# Antibody Fv variants against an alphaproteobacterial globin

The target is a globin from Alphaproteobacteria: MATEAPALSPYDRIGGREVLRRITDRFYDLMDTDPAYAELRAMHAPDLSPMREALAGFLSGWCGGPRGWFEANPGKCMMSMHKPFPITRQTATQWADCMSRAIADAAPEDTEVADAMAQVLGQMAKGMARD

The starting Fv, numbered sequentially along each chain, is: VH: QVQLVQSGAEVKKPGSSVKVSCKASGYPDIYYYYSWVRQAPGQGLEYLGIIDLEDGETNYNEKFKGRVTITADKSTSTAYMELSSLRSEDTAVYYCARSPEVFDIRIFQFSVWGQGTMVTVSS VL: DVVMTQSPLSLPVTLGQPASISCRSSQSVTDDQGYKYLYWFQQRPGQSPRRLIYEASRRASGVPDRFSGSGSGTDFTLKISRVEAEDVGVYYCMQSREDPVTFGQGTKLEIK

In silico complex, binder last:
């Protein structure tokens, strides 16, 4: 019976909701505690809980998972959800480094997809810089 | 871990063609780009081209335009590279390598490589 | 085509000592946004290439932390903090900013 070999989305490959949540939680834990990300942290409200939910939902839809965040936030993008001010080159670099570390620390089983996600997300963050 | 398994070594005469296959182990994976890279004996690496396994779109190194054809069979997760009008300087190990497609962005991760296929062109 | 020039081409190193490999591109492989289209690969004797570094400084999963990359613009460096016997092989840099993708000529690392 050869009916169970559909192509897996990056969402499925990275490990779905559970793994994306680990990545998101680790990302904000690092941002909140590591002085290397102080400038990036300063752009965020004291309570990061809304940002944790927003980022997890964005990554889910972006990777081919449930699209609830995009359906609840039509016309929104990652930049408009992350800060009220333009991203600088410095904070975009901090974001990219922090995300790369968070993905690595979450240790997804599919390292091929994990490394690709880190690269693409870092490229996207740097593309949003306004200085 | 996934392996890319390439077809066996070939000995060819000048002026002929060679077609090398590259198959991913496991279930079909359509969210990948497959690239071909060659290495002449004692030499470095040279990029030939790339194919999107999902839609068959290709891009070739202009140096090989007209001589290289890259194709794919997405039902079997297999990429093919055919090089025509072979010359002795085409003697090389030919590698396939793949890169994940994430968020519709082509990247050159080259995350998994095949074992290589030796192609020898001699009279 | 963007020419990638590595130095040295041959690098004998005493086991446990650091190693440094330079890669220079004929034009910038860093874009206006600061993204670095620079990679490093390792090819052990008789094996296929293996990805080490992407985006100039990011280690691929499974690559030991004794490997590090740095640089920007046209000048990049791969460092191995303490060379081990398994590090013997040829190291290649690669750029993907300009079509076609091009590789450096390789640096052969040997234990002395």
């Amino acid at each position: 019976m050869a009916t169970e070999a559909p192509a897996l989305s990056p969402y499925d490959r990275i490990g779905g909701r559970e793994v994306l949540r680990r990545i998101t939680d680790r990302f904000y834990d690092l941002m909140d505690t590591d002085p290397a990300y102080a400038e990036l942290r300063a752009m965020h409200a004291p309570d990061l809980s809304p940002m944790r939910e927003a980022l997890a939902g964005f990554l889910s839809g972006w990777c081919g998972g449930p699209r609830g965040w995009f359906e609840a936030n039509p016309g929104k993008c990652m930049m408009s959800m992350h800060k009220p001010f333009p991203i600088t080159r410095q904070t975009a670099t901090q974001w990219a480094d922090c995300m790369s570390r968070a993905i690595a620390d979450a240790a997804p089983e599919d390292t091929e997809v994990a490394d690709a996600m880190a690269q693409v997300l870092g490229q996207m963050a740097k593309g949003m810089a306004r200085d | 871990q996934v392996q890319l398994v390439q077809s066996g070594a070939e000995v060819k005469k000048p002026g002929s063609s060679v077609k090398v296959s590259c198959k991913a182990s496991g279930y079909p994976d359509i969210y990948y780009y497959y690239s071909w890279v060659r290495q002449a004996p004692g030499q470095g690496l040279e990029y030939l081209g790339i194919i999107d396994l999902e839609d068959g779109e290709t891009n070739y190194n202009e140096k090989f335009k007209g001589r290289v054809t890259i194709t794919a069979d997405k039902s079997t997760s297999t990429a093919y590279m055919e090089l025509s009008s072979l010359r002795s300087e085409d003697t090389a190990v030919y590698y396939c390598a793949r890169s994940p497609e994430v968020f519709d962005i082509r990247i050159f991760q080259f995350s998994v490589w095949g074992q290589g296929t030796m192609v020898t062109v001699s009279s | 085509d963007v020419v990638m020039t590595q130095s040295p081409l041959s690098l004998p190193v005493t086991l446990g000592q650091p190693a440094s490999i330079s890669c220079r591109s004929s034009q910038s492989v860093t874009d206006d946004q600061g993204y670095k289209y620079l990679y490093w690969f390792q090819q052990r004797p008789g094996q296929s290439p293996r990805r080490l570094i992407y985006e100039a400084s990011r280690r691929a999963s499974g690559v030991p932390d004794r490997f590090s990359g740095s640089g920007s613009g046209t000048d990049f460096t791969l460092k191995i903090s303490r060379v081990e016997a398994e590090d013997v092989g040829v190291y290649y840099c690669m750029q993907s900013r300009e079509d076609p993708v091009t590789f450096g000529q390789g640096t052969k690392l040997e234990i002395k």

Every structure and every change in binding described here is predicted, not measured.

## Threonine in place of heavy-chain Tyr32

Of the starting design, our first reference, and the mutant with threonine in place of heavy-chain Tyr32, the reference is by far the better predicted binder. This CDR-H1 tyrosine lies against target Arg13 and Glu112 and hydrogen-bonds to both. Threonine is probably too short to do the same, although the mutant cannot be placed reliably on the target.

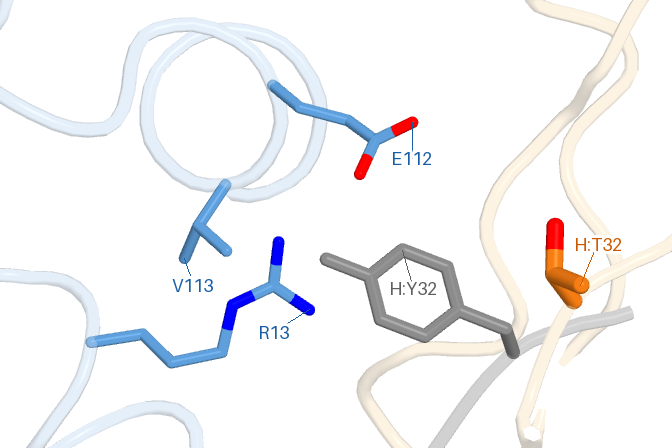
Threonine (new side chain, orange) in place of heavy-chain Tyr32 (old side chain, gray), with target Arg13, Glu112 and Val113 in blue. Dashes in these pictures mark polar contacts in a single prediction; the text follows the consensus of the predictions, so the two can differ.

## Tyrosine in place of heavy-chain Arg98

With tyrosine in place of heavy-chain Arg98, the predicted affinity is much lower. The arginine, in CDR-H3, forms a salt bridge with target Glu112, which a neutral ring cannot supply. The mutant's binding geometry is uncertain, so I can only infer that the missing charge is to blame.

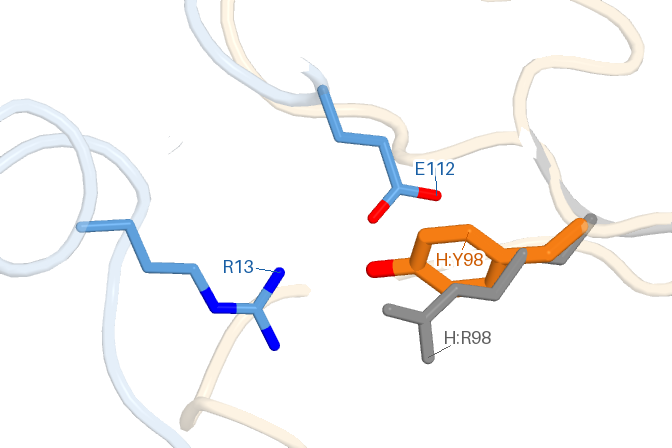
Tyrosine in place of heavy-chain Arg98, superimposed on the reference pose, with target Arg13 and Glu112.

## Phenylalanine in place of light-chain Ala60

Modelled binding is greatly improved by phenylalanine in place of light-chain Ala60. The alanine in CDR-L2 only grazes target Asp115, whereas the phenyl ring rests against it, plausibly filling spare room. Elsewhere, light-chain Glu55 settles against target Lys126, while heavy-chain Ile30, heavy-chain Tyr32 and light-chain Arg51 lose their packing with target Ala7, Arg13 and Asp115, respectively. This mutant becomes the reference.

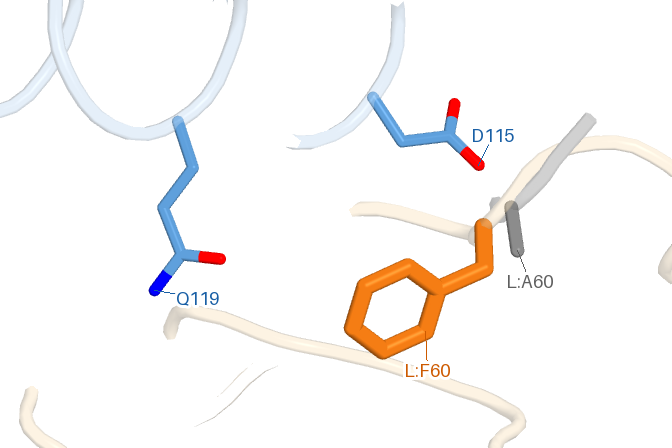
Phenylalanine in place of light-chain Ala60, with target Asp115 and Gln119.

## Arginine in place of heavy-chain Gln109

Between the reference and the mutant with arginine in place of heavy-chain Gln109, the prediction strongly favors the reference. The CDR-H3 glutamine fits against target Asp115 and Ala116, hydrogen-bonding to the Ala116 backbone and to target Gln119. Arginine gives no dependable complex, suggesting that a long, charged side chain does not fit here even with an aspartate nearby.

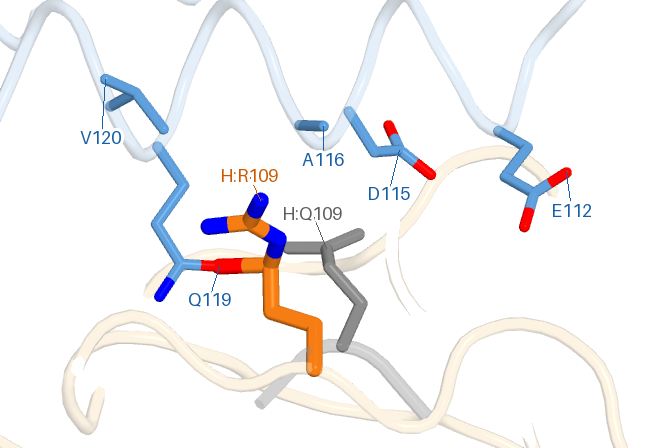
Arginine in place of heavy-chain Gln109, with target Asp115, Ala116 and Gln119.

## Tyrosine in place of heavy-chain Ser111

After tyrosine is put in place of heavy-chain Ser111, the computed affinity drops sharply. This small CDR-H3 residue touches target Glu112 and hydrogen-bonds to it. Tyrosine also has a hydroxyl, but carries it beyond a bulky ring. Crowding is a likely explanation, though the mutant's position is too uncertain to show it.

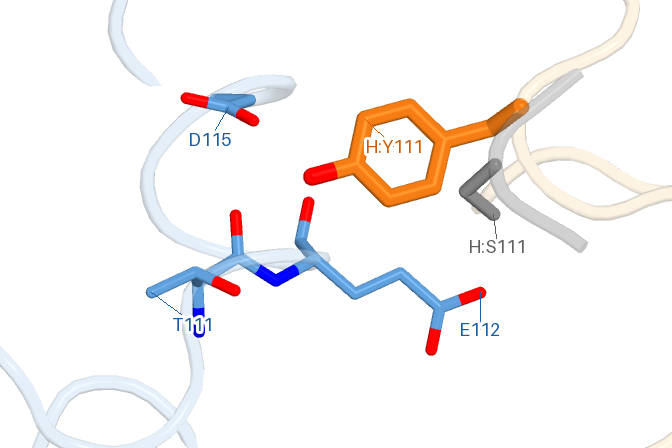
Tyrosine in place of heavy-chain Ser111, overlaid on the reference pose, with target Thr111, Glu112 and Asp115.

## Tryptophan in place of heavy-chain Tyr27

Predicted binding is essentially preserved with tryptophan in place of heavy-chain Tyr27. The CDR-H1 tyrosine touches Ala5 in the target's N-terminal loop, and the larger ring reaches Glu4 as well. Light-chain Arg51 also regains its packing against target Asp115. The extra contact brings no clear benefit, and the reference keeps tyrosine.

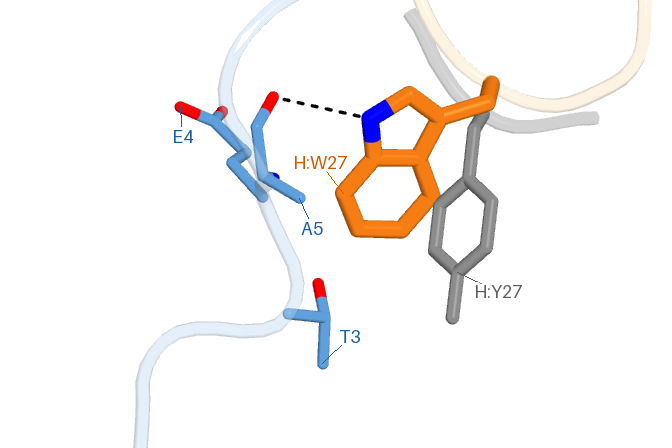
Tryptophan in place of heavy-chain Tyr27, with target Thr3, Glu4 and Ala5.

## Lysine in place of heavy-chain Gln109

Of the reference and the mutant with lysine in place of heavy-chain Gln109, the reference is expected to bind far better. Glutamine's neutral amide can both donate and accept hydrogen bonds, which suits the target's Ala116 backbone and Gln119. Lysine can only donate and, like arginine, yields no trustworthy pose. A slimmer cation apparently cannot stand in for the amide either.

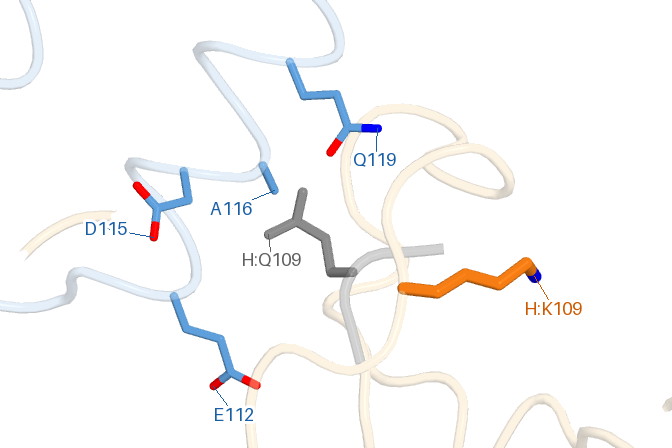
Lysine in place of heavy-chain Gln109, with target Glu112, Asp115, Ala116 and Gln119.

## Tryptophan in place of light-chain Phe60

With tryptophan in place of light-chain Phe60, the modelled affinity is far lower. Phenylalanine sits against target Asp115, but with tryptophan the Fv has no well-defined placement. My reading is that the space takes a phenyl ring and is too tight for an indole. Phenylalanine stays.

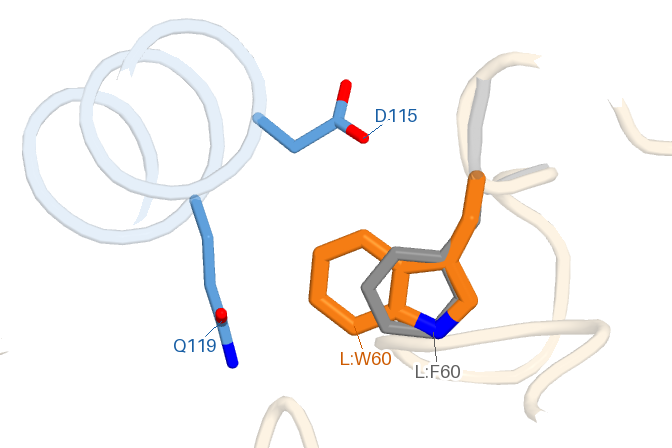
Tryptophan in place of light-chain Phe60, with target Asp115 and Gln119.

## Tyrosine in place of heavy-chain Phe103

Computed binding is severely impaired by tyrosine in place of heavy-chain Phe103. The CDR-H3 phenylalanine lies on a hydrophobic patch of target Trp62, Cys63, Met117 and Val120. Tyrosine keeps Trp62 and Val120 and hydrogen-bonds to Trp62, but leaves Cys63 and Met117.

Other contacts shift too. Heavy-chain Ile107 and Gln109 lose packing with target Ala116 and Asp115, respectively, while heavy-chain Tyr27, Val102 and Asp104 pick up target Leu8, Val120 and Gln123. The hydroxyl's bulk and polarity may force a poorer seating that the new contacts do not repay.

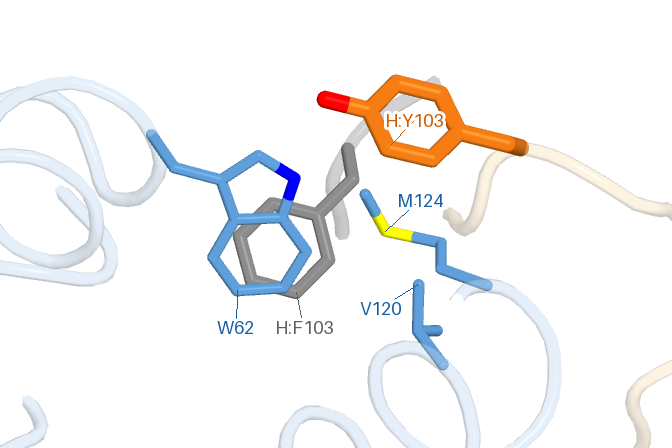
Tyrosine in place of heavy-chain Phe103, with the reference Fv overlaid on the mutant's pose beside target Trp62, Val120 and Met124.

## Histidine in place of light-chain Gln33

Between the reference and the mutant with histidine in place of light-chain Gln33, the better predicted binder is the mutant. The CDR-L1 glutamine touches target Gly127 and hydrogen-bonds to its backbone. Histidine gives up that bond but lies against both Lys126 and Gly127, and light-chain Arg51 again packs against target Asp115. A flat ring may cover this helix end better than a flexible amide. The mutant becomes the reference.

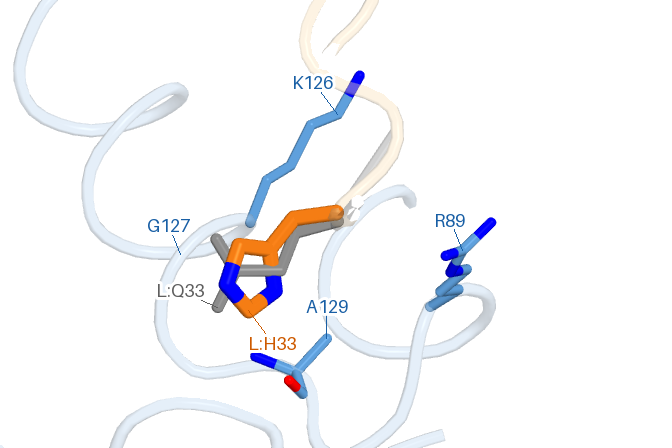
Histidine in place of light-chain Gln33, with target Arg89, Lys126, Gly127 and Ala129.

## Isoleucine in place of heavy-chain Val102

After isoleucine is put in place of heavy-chain Val102, the expected affinity is about the same. Valine in CDR-H3 contacts target Pro10 and Ala116, whereas isoleucine contacts Ala116 and Met117. This looks like an even exchange of hydrophobic partners, and valine is retained.

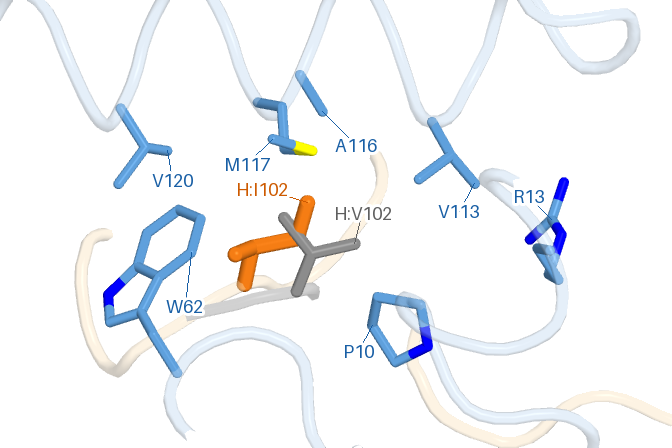
Isoleucine in place of heavy-chain Val102, with target residues including Pro10, Trp62, Ala116 and Met117.

## Valine in place of heavy-chain Tyr27

Modelled binding is roughly preserved with valine in place of heavy-chain Tyr27. The contact with target Ala5 goes, and valine finds no lasting partner. Since tryptophan also made little difference, this position seems to contribute little. The reference is unchanged.

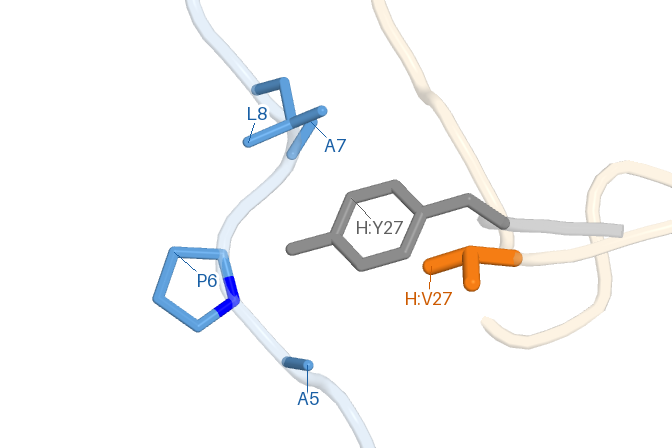
Valine in place of heavy-chain Tyr27, with target Ala5, Pro6, Ala7 and Leu8.

## Arginine in place of heavy-chain Gln109, alongside light-chain His33

Of the current reference and its mutant with arginine in place of heavy-chain Gln109, the reference is again much the better predicted binder. Glutamine now hydrogen-bonds to the backbone of target Asp115, while still bonding to Gln119 and fitting against Asp115 and Ala116. Arginine once more leaves the complex ill-defined, presumably through the same mismatch of length and charge.

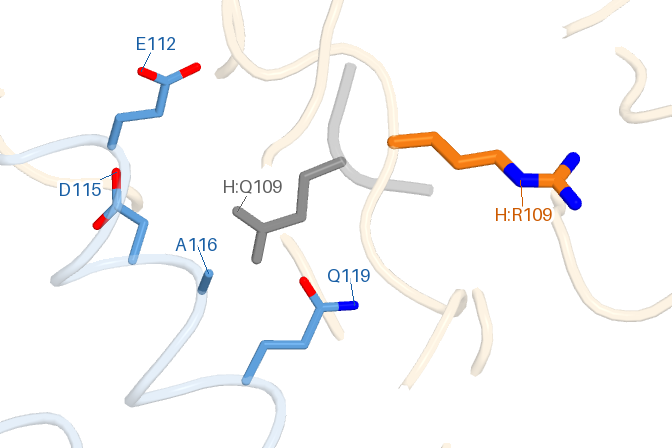
Arginine in place of heavy-chain Gln109, with target Glu112, Asp115, Ala116 and Gln119.

## Asparagine in place of light-chain Tyr39

With asparagine in place of light-chain Tyr39, the computed affinity is much lower. The CDR-L1 tyrosine hydrogen-bonds to target Gln119. Asparagine is polar too, but makes no persistent contact, probably because it falls short. Heavy-chain Gln109 also loses its packing against target Asp115, so the tyrosine may help position CDR-H3.

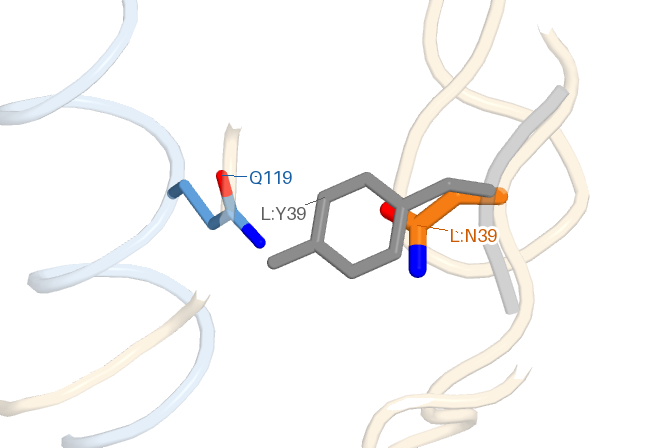
Asparagine in place of light-chain Tyr39, with target Gln119.

## Glycine in place of heavy-chain Phe103

Predicted binding is improved by glycine in place of heavy-chain Phe103. The ring's contacts with target Trp62, Cys63, Met117 and Val120 dwindle to a faint brush with Trp62. Meanwhile heavy-chain Tyr31 gains packing against target Ser9 and Pro10, and heavy-chain Arg98 comes near target Arg13, a potentially repulsive pairing.

These contacts do not readily explain the gain. Taken with the tyrosine mutant, the result may mean that a ring here constrains the loop, and glycine lets it settle. The edit is kept.

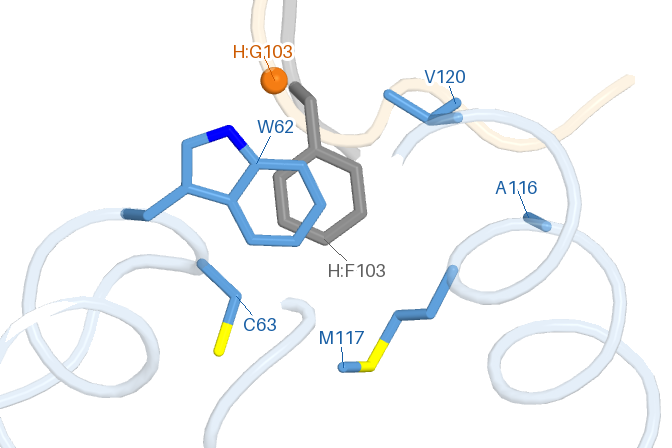
Glycine in place of heavy-chain Phe103, with target Trp62, Cys63, Met117 and Val120.

## The edits together

The best design overall carries light-chain Phe60, light-chain His33 and heavy-chain Gly103. It is predicted to bind far better than the starting Fv, through a confidently modelled interface.

Its sequence is: VH: QVQLVQSGAEVKKPGSSVKVSCKASGYPDIYYYYSWVRQAPGQGLEYLGIIDLEDGETNYNEKFKGRVTITADKSTSTAYMELSSLRSEDTAVYYCARSPEVGDIRIFQFSVWGQGTMVTVSS VL: DVVMTQSPLSLPVTLGQPASISCRSSQSVTDDHGYKYLYWFQQRPGQSPRRLIYEASRRFSGVPDRFSGSGSGTDFTLKISRVEAEDVGVYYCMQSREDPVTFGQGTKLEIK

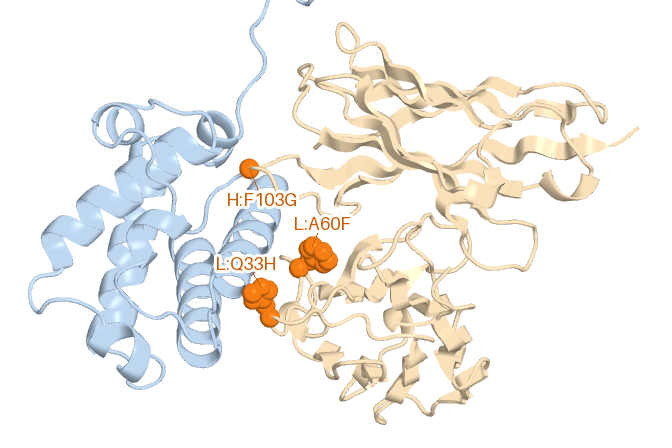
The whole final complex, with the target pale blue, the Fv pale orange and the side chains that differ from the start as orange spheres.

## What this globin wants from a binder

The predictions favor closely fitted polar contacts along the target helix bearing Glu112, Asp115 and Gln119. Around Glu112 they favor the long reach of heavy-chain Tyr32, the positive charge of heavy-chain Arg98 and the small, hydroxyl-bearing heavy-chain Ser111. At Gln119 they favor the neutral amide of heavy-chain Gln109 and the phenol of light-chain Tyr39.

Around that core, they prefer phenylalanine at light-chain 60 against target Asp115, histidine at light-chain 33 against target Lys126 and Gly127, and glycine over either ring tried at heavy-chain 103. Heavy-chain 27 tolerates a range of sizes, and heavy-chain 102 accepts valine or isoleucine. Heavy-chain Ile105 and Ile107 cover target Val120, and light-chain Arg51, Glu55 and Arg58 form salt bridges with target Asp115, Lys126 and Asp97, respectively, though no mutant tests their worth.

The predictions argue against shortening heavy-chain Tyr32 or light-chain Tyr39, removing the charge at heavy-chain 98, or putting a long cation at heavy-chain 109. They also disfavor tyrosine at heavy-chain 103 or 111 and tryptophan at light-chain 60, where the larger side chain seems to spoil the fit.